The starting design was an 88-residue minibinder of three helices, set against a phosphoribosyltransferase domain-containing protein from Actinomycetota.

Target sequence: MTTSSPGDRDGSGDPDGAIGSGGPDREVLTWSTFGQAVRDLASAIARDGYRPAVMLGIARGGLPLAAGLAYALDVKETATINVEFYTGVDSRLPEPVVLAPSVDLSELAGRDVLVVDDVADTGRTLGVVVRMCAEAGVRARAAVVYRKPTTTLAPEYAWKETDRWIDFPWSVQGPVPELGAALPSA

Starting design: GKPYTLEQAEEKIFEAFYFAYFIALFELRKTKSLEKALKAYEEILPEVKRVYNYLKENSDVKKSYEEFAEEYLELFKEELEKELKKLQ

Backbone model:
């Protein structure tokens, strides 16, 4: 199993970012360009005649786009889902597990839901979430900022295709140094 | 060097086949039919093969698509049969 460098922060299909640093030039997304991508995606979604009732972000990497699209499409209801894969004691295959805190998909039954991630690398996580939605009676479509050639799932909406390692503006810098300071007493 | 290490490429190949398996699993649960589940699996394989070809071209993978496909189908069919028994 491939692990991403210092944790798989964005779920990208180039999960060994430190290991893959010798690969092709990076795809750099700035906050400014990300804002343009949100408007472009929202326009494409609206022109397609699609009006999702709920925005569902795949945590964490999907949350910035989900938030942006929720405003741009005037979608008031937002939710988050976190999925990890674990191999059980008597299983030879990994199984998806929804980790808390996450939306209860049964509460979304009968709704049109836009499932959002930052990148569709292999599409495994995105595809699993879309299928979990279908099993729960949810009509799901998918949107991402980027899709990679390695994805078996074709999201209905993707801003750009790239085979490069992606530097997202929310994760290109590490956590703030103040996290090493003692917390004030409450 | 190549964009993907051997390990990275093999993991992504697994994930592509796993996606096809997961589609089959949903079909199995919906219809309780192994035949329909395997048909759903097969319908995804053209995309799996495209992904395999991309990864083989961009890595040091030597194992053929057919070798991967045979090994994964054997494993996945067994798991689908186990799941079907639980549904009945």
């Amino acid at each position: 199993m491939t692990t991403s460098s210092p944790g798989d922060r964005d779920g990208s299909g180039d999960p060994d970012g430190a290991i893959g640093s010798g690969g092709p030039d990076r795809e750099v997304l700035t906050w400014s360009t990300f804002g343009q991508a949100v408007r472009d995606l929202a326009s494409a979604i609206a022109r397609d005649g699609y009006r999702p009732a709920v925005m569902l972000g795949i945590a964490r990497g999907g949350l910035p786009l989900a938030a942006g699209l929720a405003y741009a499409l005037d979608v008031k209801e937002t939710a988050t889902i976190n999925v990890e894969f674990y191999t059980g004691v008597d299983s030879r295959l990994p199984e998806p597990v929804v980790l808390a805190p996450s939306v209860d998909l049964s509460e979304l039954a009968g709704r049109d839901v836009l499932v959002v991630d930052d990148v569709a690398d292999t599409g495994r996580t995105l595809g699993v979430v879309v299928r979990m939605c279908a099993e729960a009676g949810v009509r799901a479509r998918a949107a991402v900022v980027y899709r990679k050639p390695t994805t078996t799932l074709a999201p209905e909406y993707a801003w750009k295709e790239t085979d490069r390692w992606i530097d997202f503006p929310w994760s290109v810098q590490g956590p703030v140094p103040e996290l090493g300071a003692a917390l004030p007493s409450a | 060097g190549k964009p993907y290490t051997l390990e990275q490429a093999e993991e992504k190949i697994f994930e592509a086949f796993y996606f096809a398996y997961f589609i089959a699993l949903f079909e199995l649960r919906k219809t309780k039919s192994l035949e329909k589940a395997l048909k759903a699996y097969e319908e995804i394989l053209p995309e799996v093969k495209r992904v395999y070809n991309y990864l083989k071209e961009n890595s040091d993978v030597k194992k053929s698509y057919e070798e991967f496909a045979e090994e994964y189908l054997e494993l996945f069919k067994e798991e689908l049969e186990k799941e079907l028994k639980k549904l009945q």

All structures and outcomes here were predicted by a model, and none has been tested experimentally.

Helix 1 supplied most of the interface. Its Lys12 and Glu15 made polar contacts with target Asp121 and Thr122, while Phe14, Tyr18, Phe19, Phe22 and Phe26 spread across the target's Leu93 to Pro96 stretch and its helix from Arg124 to Glu135. Helix 2 lay along the target loop from Pro149 to Thr152, and helix 3 met target Arg92 and Leu93. Each trial was compared with the parent sequence, the best design up to that point, and its mutations were kept only if it ranked better.

Trial 1 was Y4F+E15K. Binder Tyr4 grazed target Thr150, and Glu15 hydrogen-bonded to target Thr122. The ranking hardly moved. Phe4 remained peripheral, while Lys15 lost the hydrogen bond and packed against target Thr122 and the like-charged Arg124, apparently at little net cost.

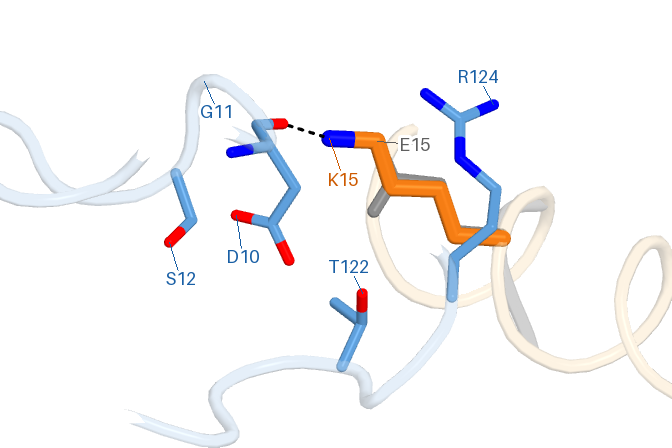
E15K beside target Thr122 and Arg124, with the old side chain gray, the new one orange and target residues blue. In every panel, a dashed line is a polar contact in that particular model; the text goes by what most predictions agree on, which may be fewer bonds.

Trial 2, F22W+V51F, enlarged two binder residues: Phe22, which lay against target Pro96, Val128 and Arg131, and Val51, against target Thr150 and Thr152. By the model, the variant was far less likely to bind. Neither new side chain could be placed reliably, so crowding is only a guess at the cause.

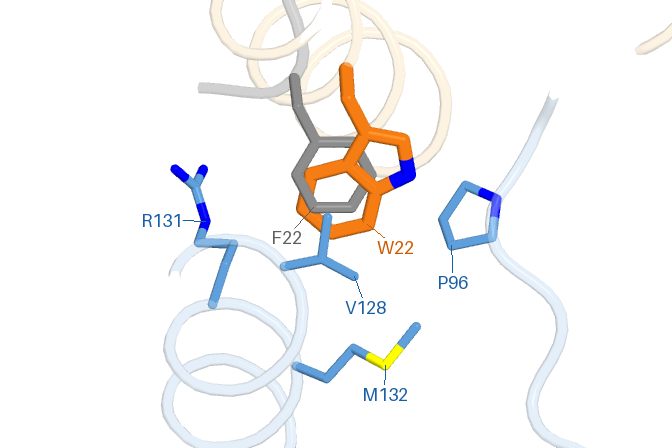
F22W with target Pro96, Val128, Arg131 and Met132.

In trial 3, Y4H+E79L replaced the binder's peripheral Tyr4 and its Glu79, which paired with target Arg92 and touched Leu93. The predicted effect was neutral. His4 gained a hydrogen bond to target Asp163, and Leu79 kept only the Leu93 contact. The gain and loss may have cancelled, or both may have been minor.

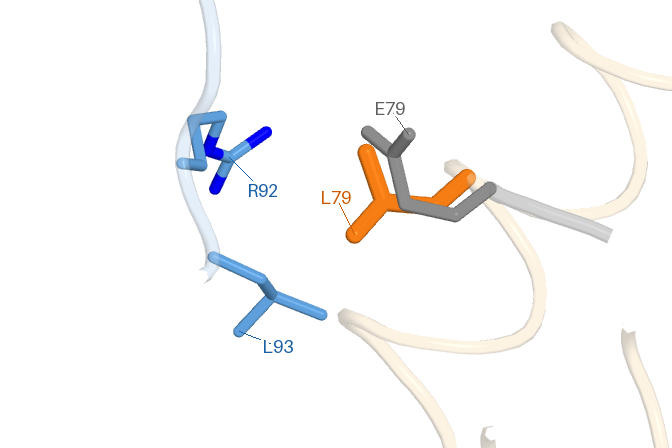
E79L next to target Arg92 and Leu93.

Trial 4 tested R50M+E78D. Binder Arg50 hydrogen-bonded to the backbone of target Pro149 and Thr151, and Glu78 formed a salt bridge with target Arg92. The pair was computed to be unfavorable. Asp78 preserved the bridge, but Met50 made no lasting contact, so the likelier cause was the loss of arginine's hydrogen bonds, which methionine cannot donate.

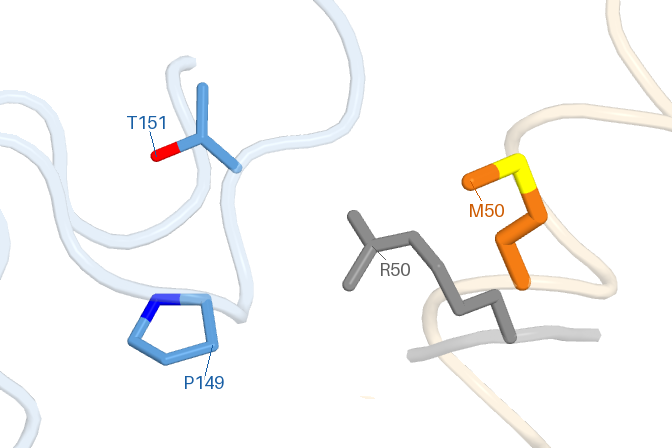
R50M beside target Pro149 and Thr151.

Trial 5 combined P3K+E15D. Binder Pro3 had no steady partner, while Glu15 bonded to target Thr122. The variant ranked better and became the parent sequence. Lys3 reached the backbone of target Asp163, and Asp15 kept the Thr122 bond while adding a salt bridge to target Arg124. Each placed a charge near an opposite one, so either could have helped.

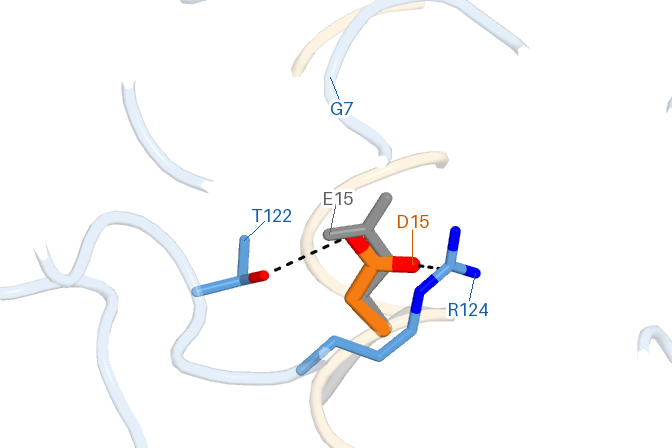
E15D with target Thr122 and Arg124.

Trial 6, K12Y+F26Y, altered binder Lys12, salt-bridged to target Asp121, and Phe26, which rested on target Arg131, Met132 and Glu135. The predicted effect was negative. Tyr12 touched more of the target but exchanged the salt bridge for a hydrogen bond, and Tyr26 lost Met132. Either loss might account for the result.

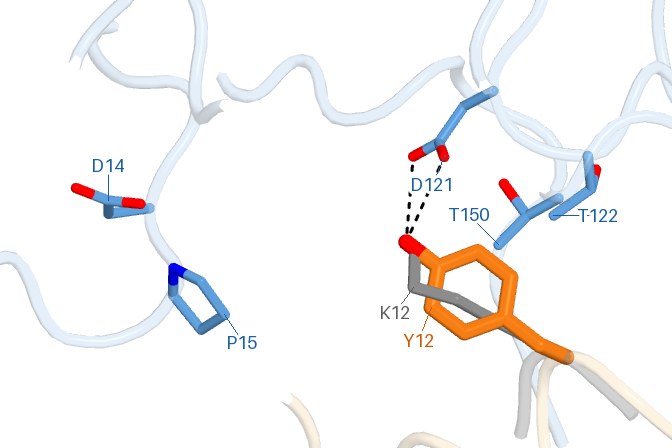
K12Y near target Asp121, Thr122 and Thr150.

In trial 7, F14V+F26D removed two binder rings, Phe14 from target Leu93 and Pro94 and Phe26 from the target helix. It ranked far worse. Val14 no longer held a contact, and Asp26 touched target Arg131 but sat near the negative Glu135. Binder Tyr18 also lost its bond to the Pro94 backbone and its contact with target Arg124, suggesting a disturbance beyond the mutated sites.

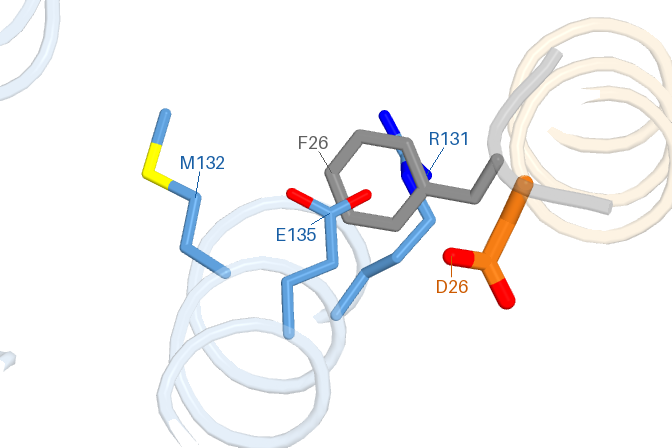
F26D with target Arg131, Met132 and Glu135.

Trial 8, F26D+L75W, paired the same Phe26 mutation with a change at binder Leu75, which touched target Arg92 and Leu93. The model found it about as likely to bind as the parent sequence. Trp75 kept those contacts, and Asp26 now formed a salt bridge with target Arg131. This points toward F14V as the main problem in trial 7, although Trp75 could have masked a cost here.

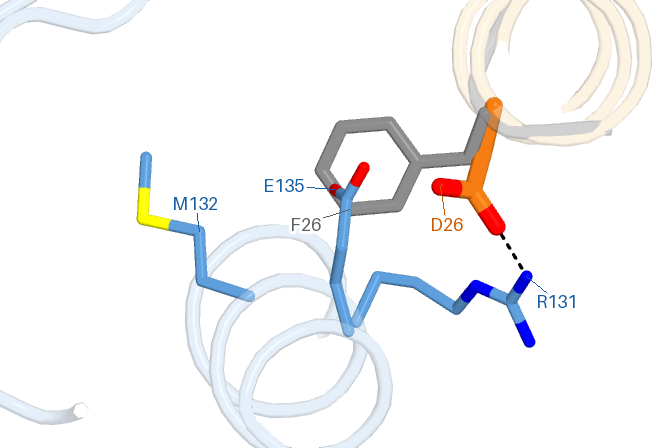
F26D facing target Arg131, Met132 and Glu135.

Trial 9 was K12L+F26E, again changing the binder's partners for target Asp121 and for the patch around Met132. It was predicted to destabilize the complex. Glu26 paired with target Arg131, but Leu12 retained only target Thr122, to which binder Asp15 lost its hydrogen bond. As in trial 6, the Asp121 salt bridge plausibly mattered, though both trials also changed position 26.

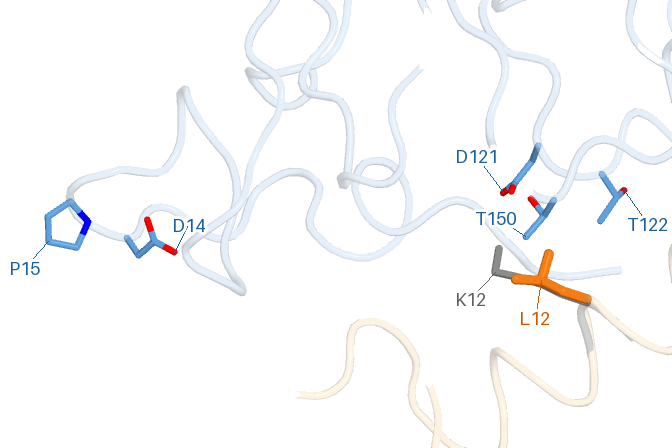
K12L near target Asp121, Thr122 and Thr150.

Trial 10 introduced Q8I+V51Q. Binder Gln8 brushed target Pro15 to Gly17, and Val51 sat against target Thr150. The outcome was computed to be strongly unfavorable. Ile8 had no steady contact. Gln51 bonded to the backbone of target Pro149, Thr150 and Thr151, while binder Arg50 lost its bond to Pro149. Burying a polar amide and competing with Arg50 may have cost more than the new bonds returned.

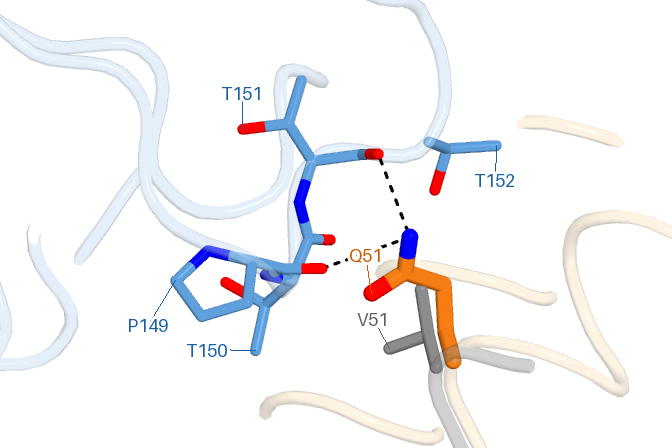
V51Q along target Pro149 to Thr152.

Trial 11, E47K+E78M, replaced binder Glu47, at the edge of target Thr152, and Glu78, paired with target Arg92. It ranked level with the parent sequence. Lys47 stayed marginal and Met78 lost the salt bridge, which was perhaps dispensable because binder Glu79 also engaged Arg92.

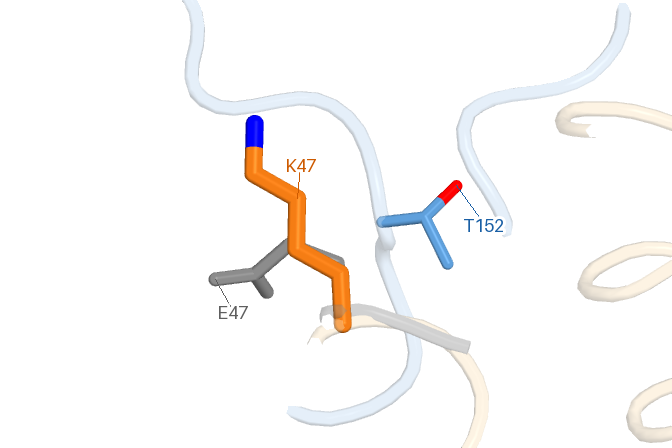
E47K beside target Thr152.

Trial 12 tested Y18W+F26M. Binder Tyr18 touched target Phe85, Pro94 and Arg124 and bonded to the Pro94 backbone, and Phe26 covered target Arg131, Met132 and Glu135. The mutations were predicted to stabilize the complex and were carried forward. Trp18 kept all of tyrosine's contacts and added target Pro96 and Val128. Met26 touched only Arg131, which gained a salt bridge from binder Glu27. The indole probably filled its site better while still donating a hydrogen bond, but its contribution was not isolated.

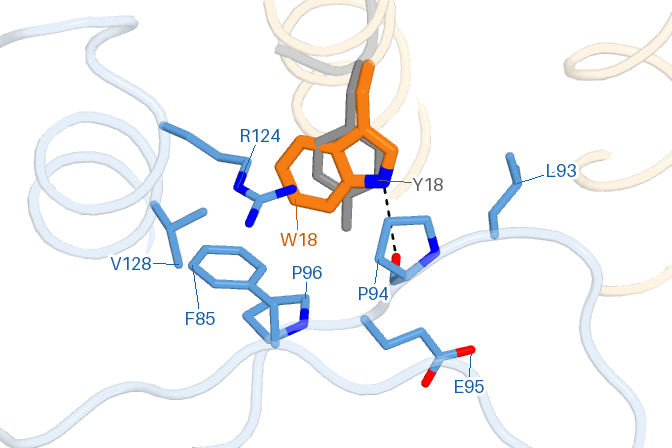
Y18W among target Phe85, Pro94, Pro96, Arg124 and Val128.

In trial 13, D15E+E83V changed binder Asp15, bonded to target Thr122 and Arg124, and Glu83, which had no regular target contact. The prediction was essentially unchanged. Glu15 kept the Thr122 hydrogen bond and lay against Arg124 without a salt bridge, and Val83 stayed off the interface. Either acid seemed to suit position 15.

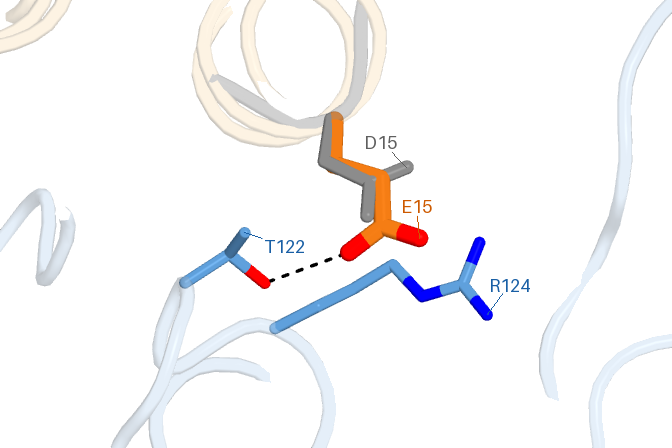
D15E with target Thr122 and Arg124.

Trial 14, D15E+F22H, repeated that Asp15 mutation and changed binder Phe22, which spanned target Pro96, Val128 and Arg131. It ranked about the same. Glu15 kept both polar interactions, but His22 touched only Val128, and binder Met26 and Glu27 lost Arg131. New packing by binder Phe19 and Glu47 around target Thr152 and Leu153 may have compensated.

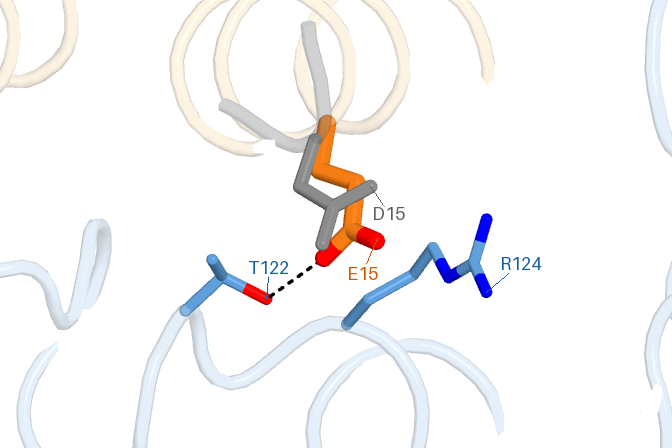
D15E beside target Thr122 and Arg124.

Trial 15 was D15E+F19L. Binder Asp15 engaged target Thr122 and Arg124, while Phe19 at this stage touched only target Gly127. The predicted effect was positive, making this the new parent sequence. Glu15 held the Thr122 bond despite lying near target Asp8. Leu19 touched Gly127 and target Leu153, and binder Ile44 and Glu47 settled against Leu153 and Thr152 respectively. Since both earlier pairs containing D15E were neutral, the smaller leucine is the likelier cause, perhaps by letting helix 2 fit more closely.

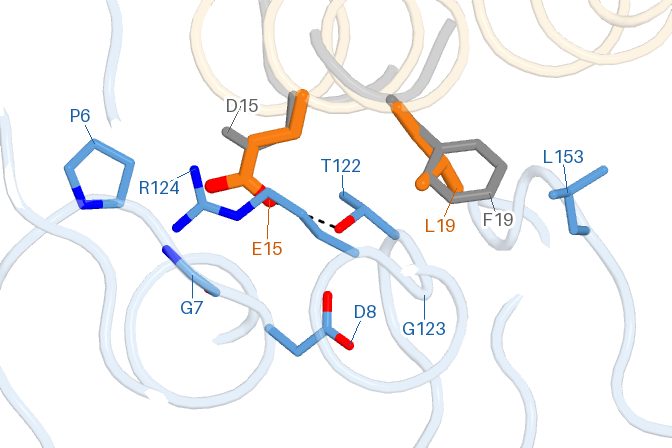
D15E+F19L with target Asp8, Thr122, Arg124 and Leu153.

Trial 16, F22E+E27Y, replaced binder Phe22, on target Pro96, Val128 and Arg131, and Glu27, salt-bridged to that arginine. The model judged the variant less likely to bind. Glu22 took over the bridge and Tyr27 found no steady partner. Binder Trp18 lost target Pro96 and its bond to Pro94, and Leu19 lost target Gly127, so a charge at position 22 may have unsettled the neighboring packing.

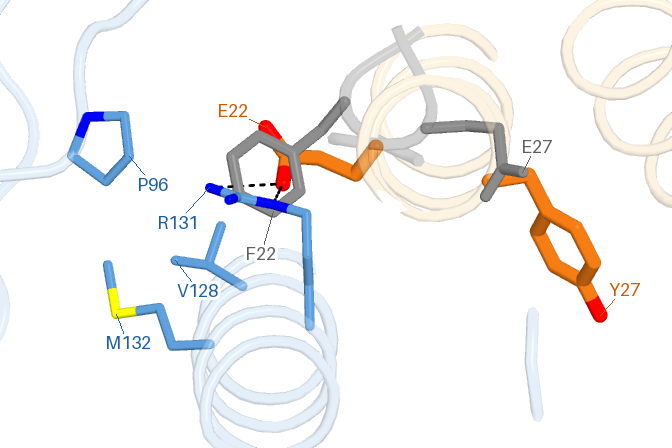
F22E+E27Y with target Pro96, Val128, Arg131 and Met132.

Trial 17 combined E11N+A16M. Binder Glu11 had no consistent contact, and Ala16 just reached target Thr152. The pair was computed to be neutral. Asn11 stayed free, and Met16 packed against Thr152, a gain possibly offset by the loss of binder Tyr54's hydrogen bond to target Asp163.

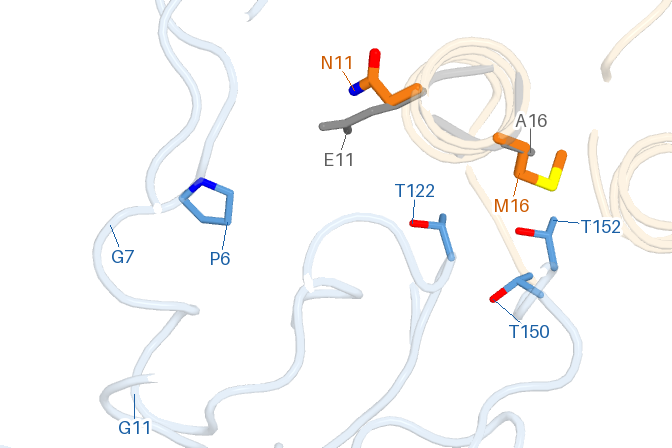
E11N+A16M near target Thr122, Thr150 and Thr152.

Trial 18 tested L19H+M26R. Binder Leu19 touched target Gly127 and Leu153, and Met26 now touched target Arg131 and Glu135. The variant ranked worse. His19 hydrogen-bonded to target Thr152 and Arg26 paired with Glu135, but the Gly127 contact disappeared, as did binder Ile44's contact with Leu153. The new polar interactions apparently did not repay the lost packing.

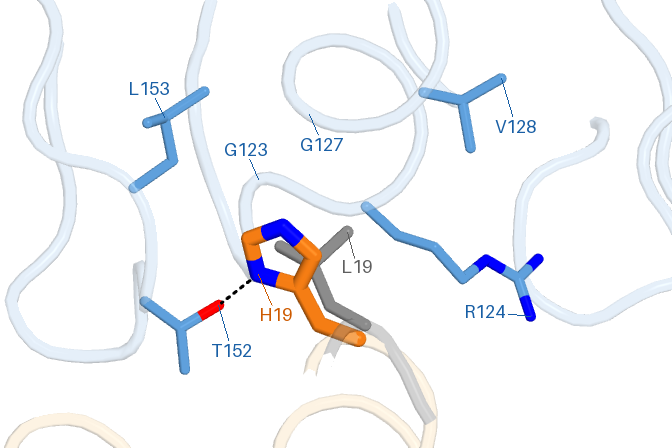
L19H among target Gly127, Thr152 and Leu153.

The best design overall came from trial 15. It carried P3K+Y18W+F19L+F26M, with position 15 back at its original glutamate. It ranked far better than the start, and its interface was predicted with confidence.

Final design: GKKYTLEQAEEKIFEAFWLAYFIALMELRKTKSLEKALKAYEEILPEVKRVYNYLKENSDVKKSYEEFAEEYLELFKEELEKELKKLQ

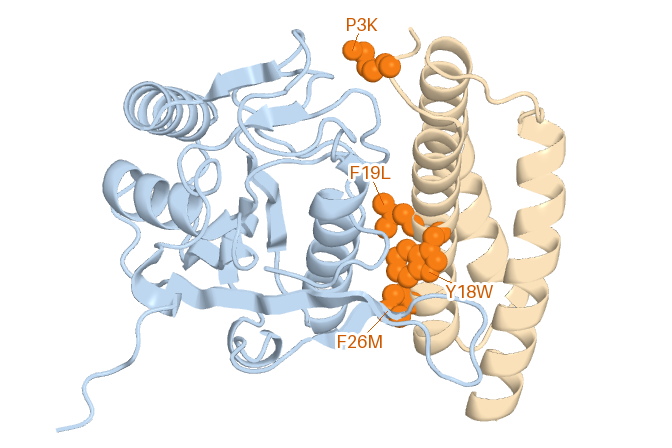
The final complex, with the target pale blue, the binder pale orange and side chains that differ from the start as orange spheres.

For this target, the predictions favor a hydrophobic face on binder helix 1, although paired mutations make each single preference an inference. That face has phenylalanine at 14 over target Leu93 and Pro94, tryptophan at 18 reaching target Pro96 and Val128 while bonding to the Pro94 backbone, and leucine at 19 against target Gly127 and Leu153. Position 22 suits a modest ring, either phenylalanine or histidine. Position 26 is less clear, since methionine served and aspartate was tolerated in one pairing.

Around that face, the predictions favor binder Lys3 near target Asp163, Lys12 paired with target Asp121, and an acid at 15 by target Thr122, though lysine was tolerated there. Along the target's Pro149 loop, they favor arginine at 50 and a small nonpolar residue at 51. Either of the binder's salt bridges to target Arg92 appears expendable. The changes to avoid are shrinking binder Phe14, removing Lys12 or Arg50, enlarging positions 22 and 51 together, placing an acid at 22, and making 19 or 51 polar. Added hydrogen bonds and salt bridges were no assurance of a better prediction when they displaced existing contacts.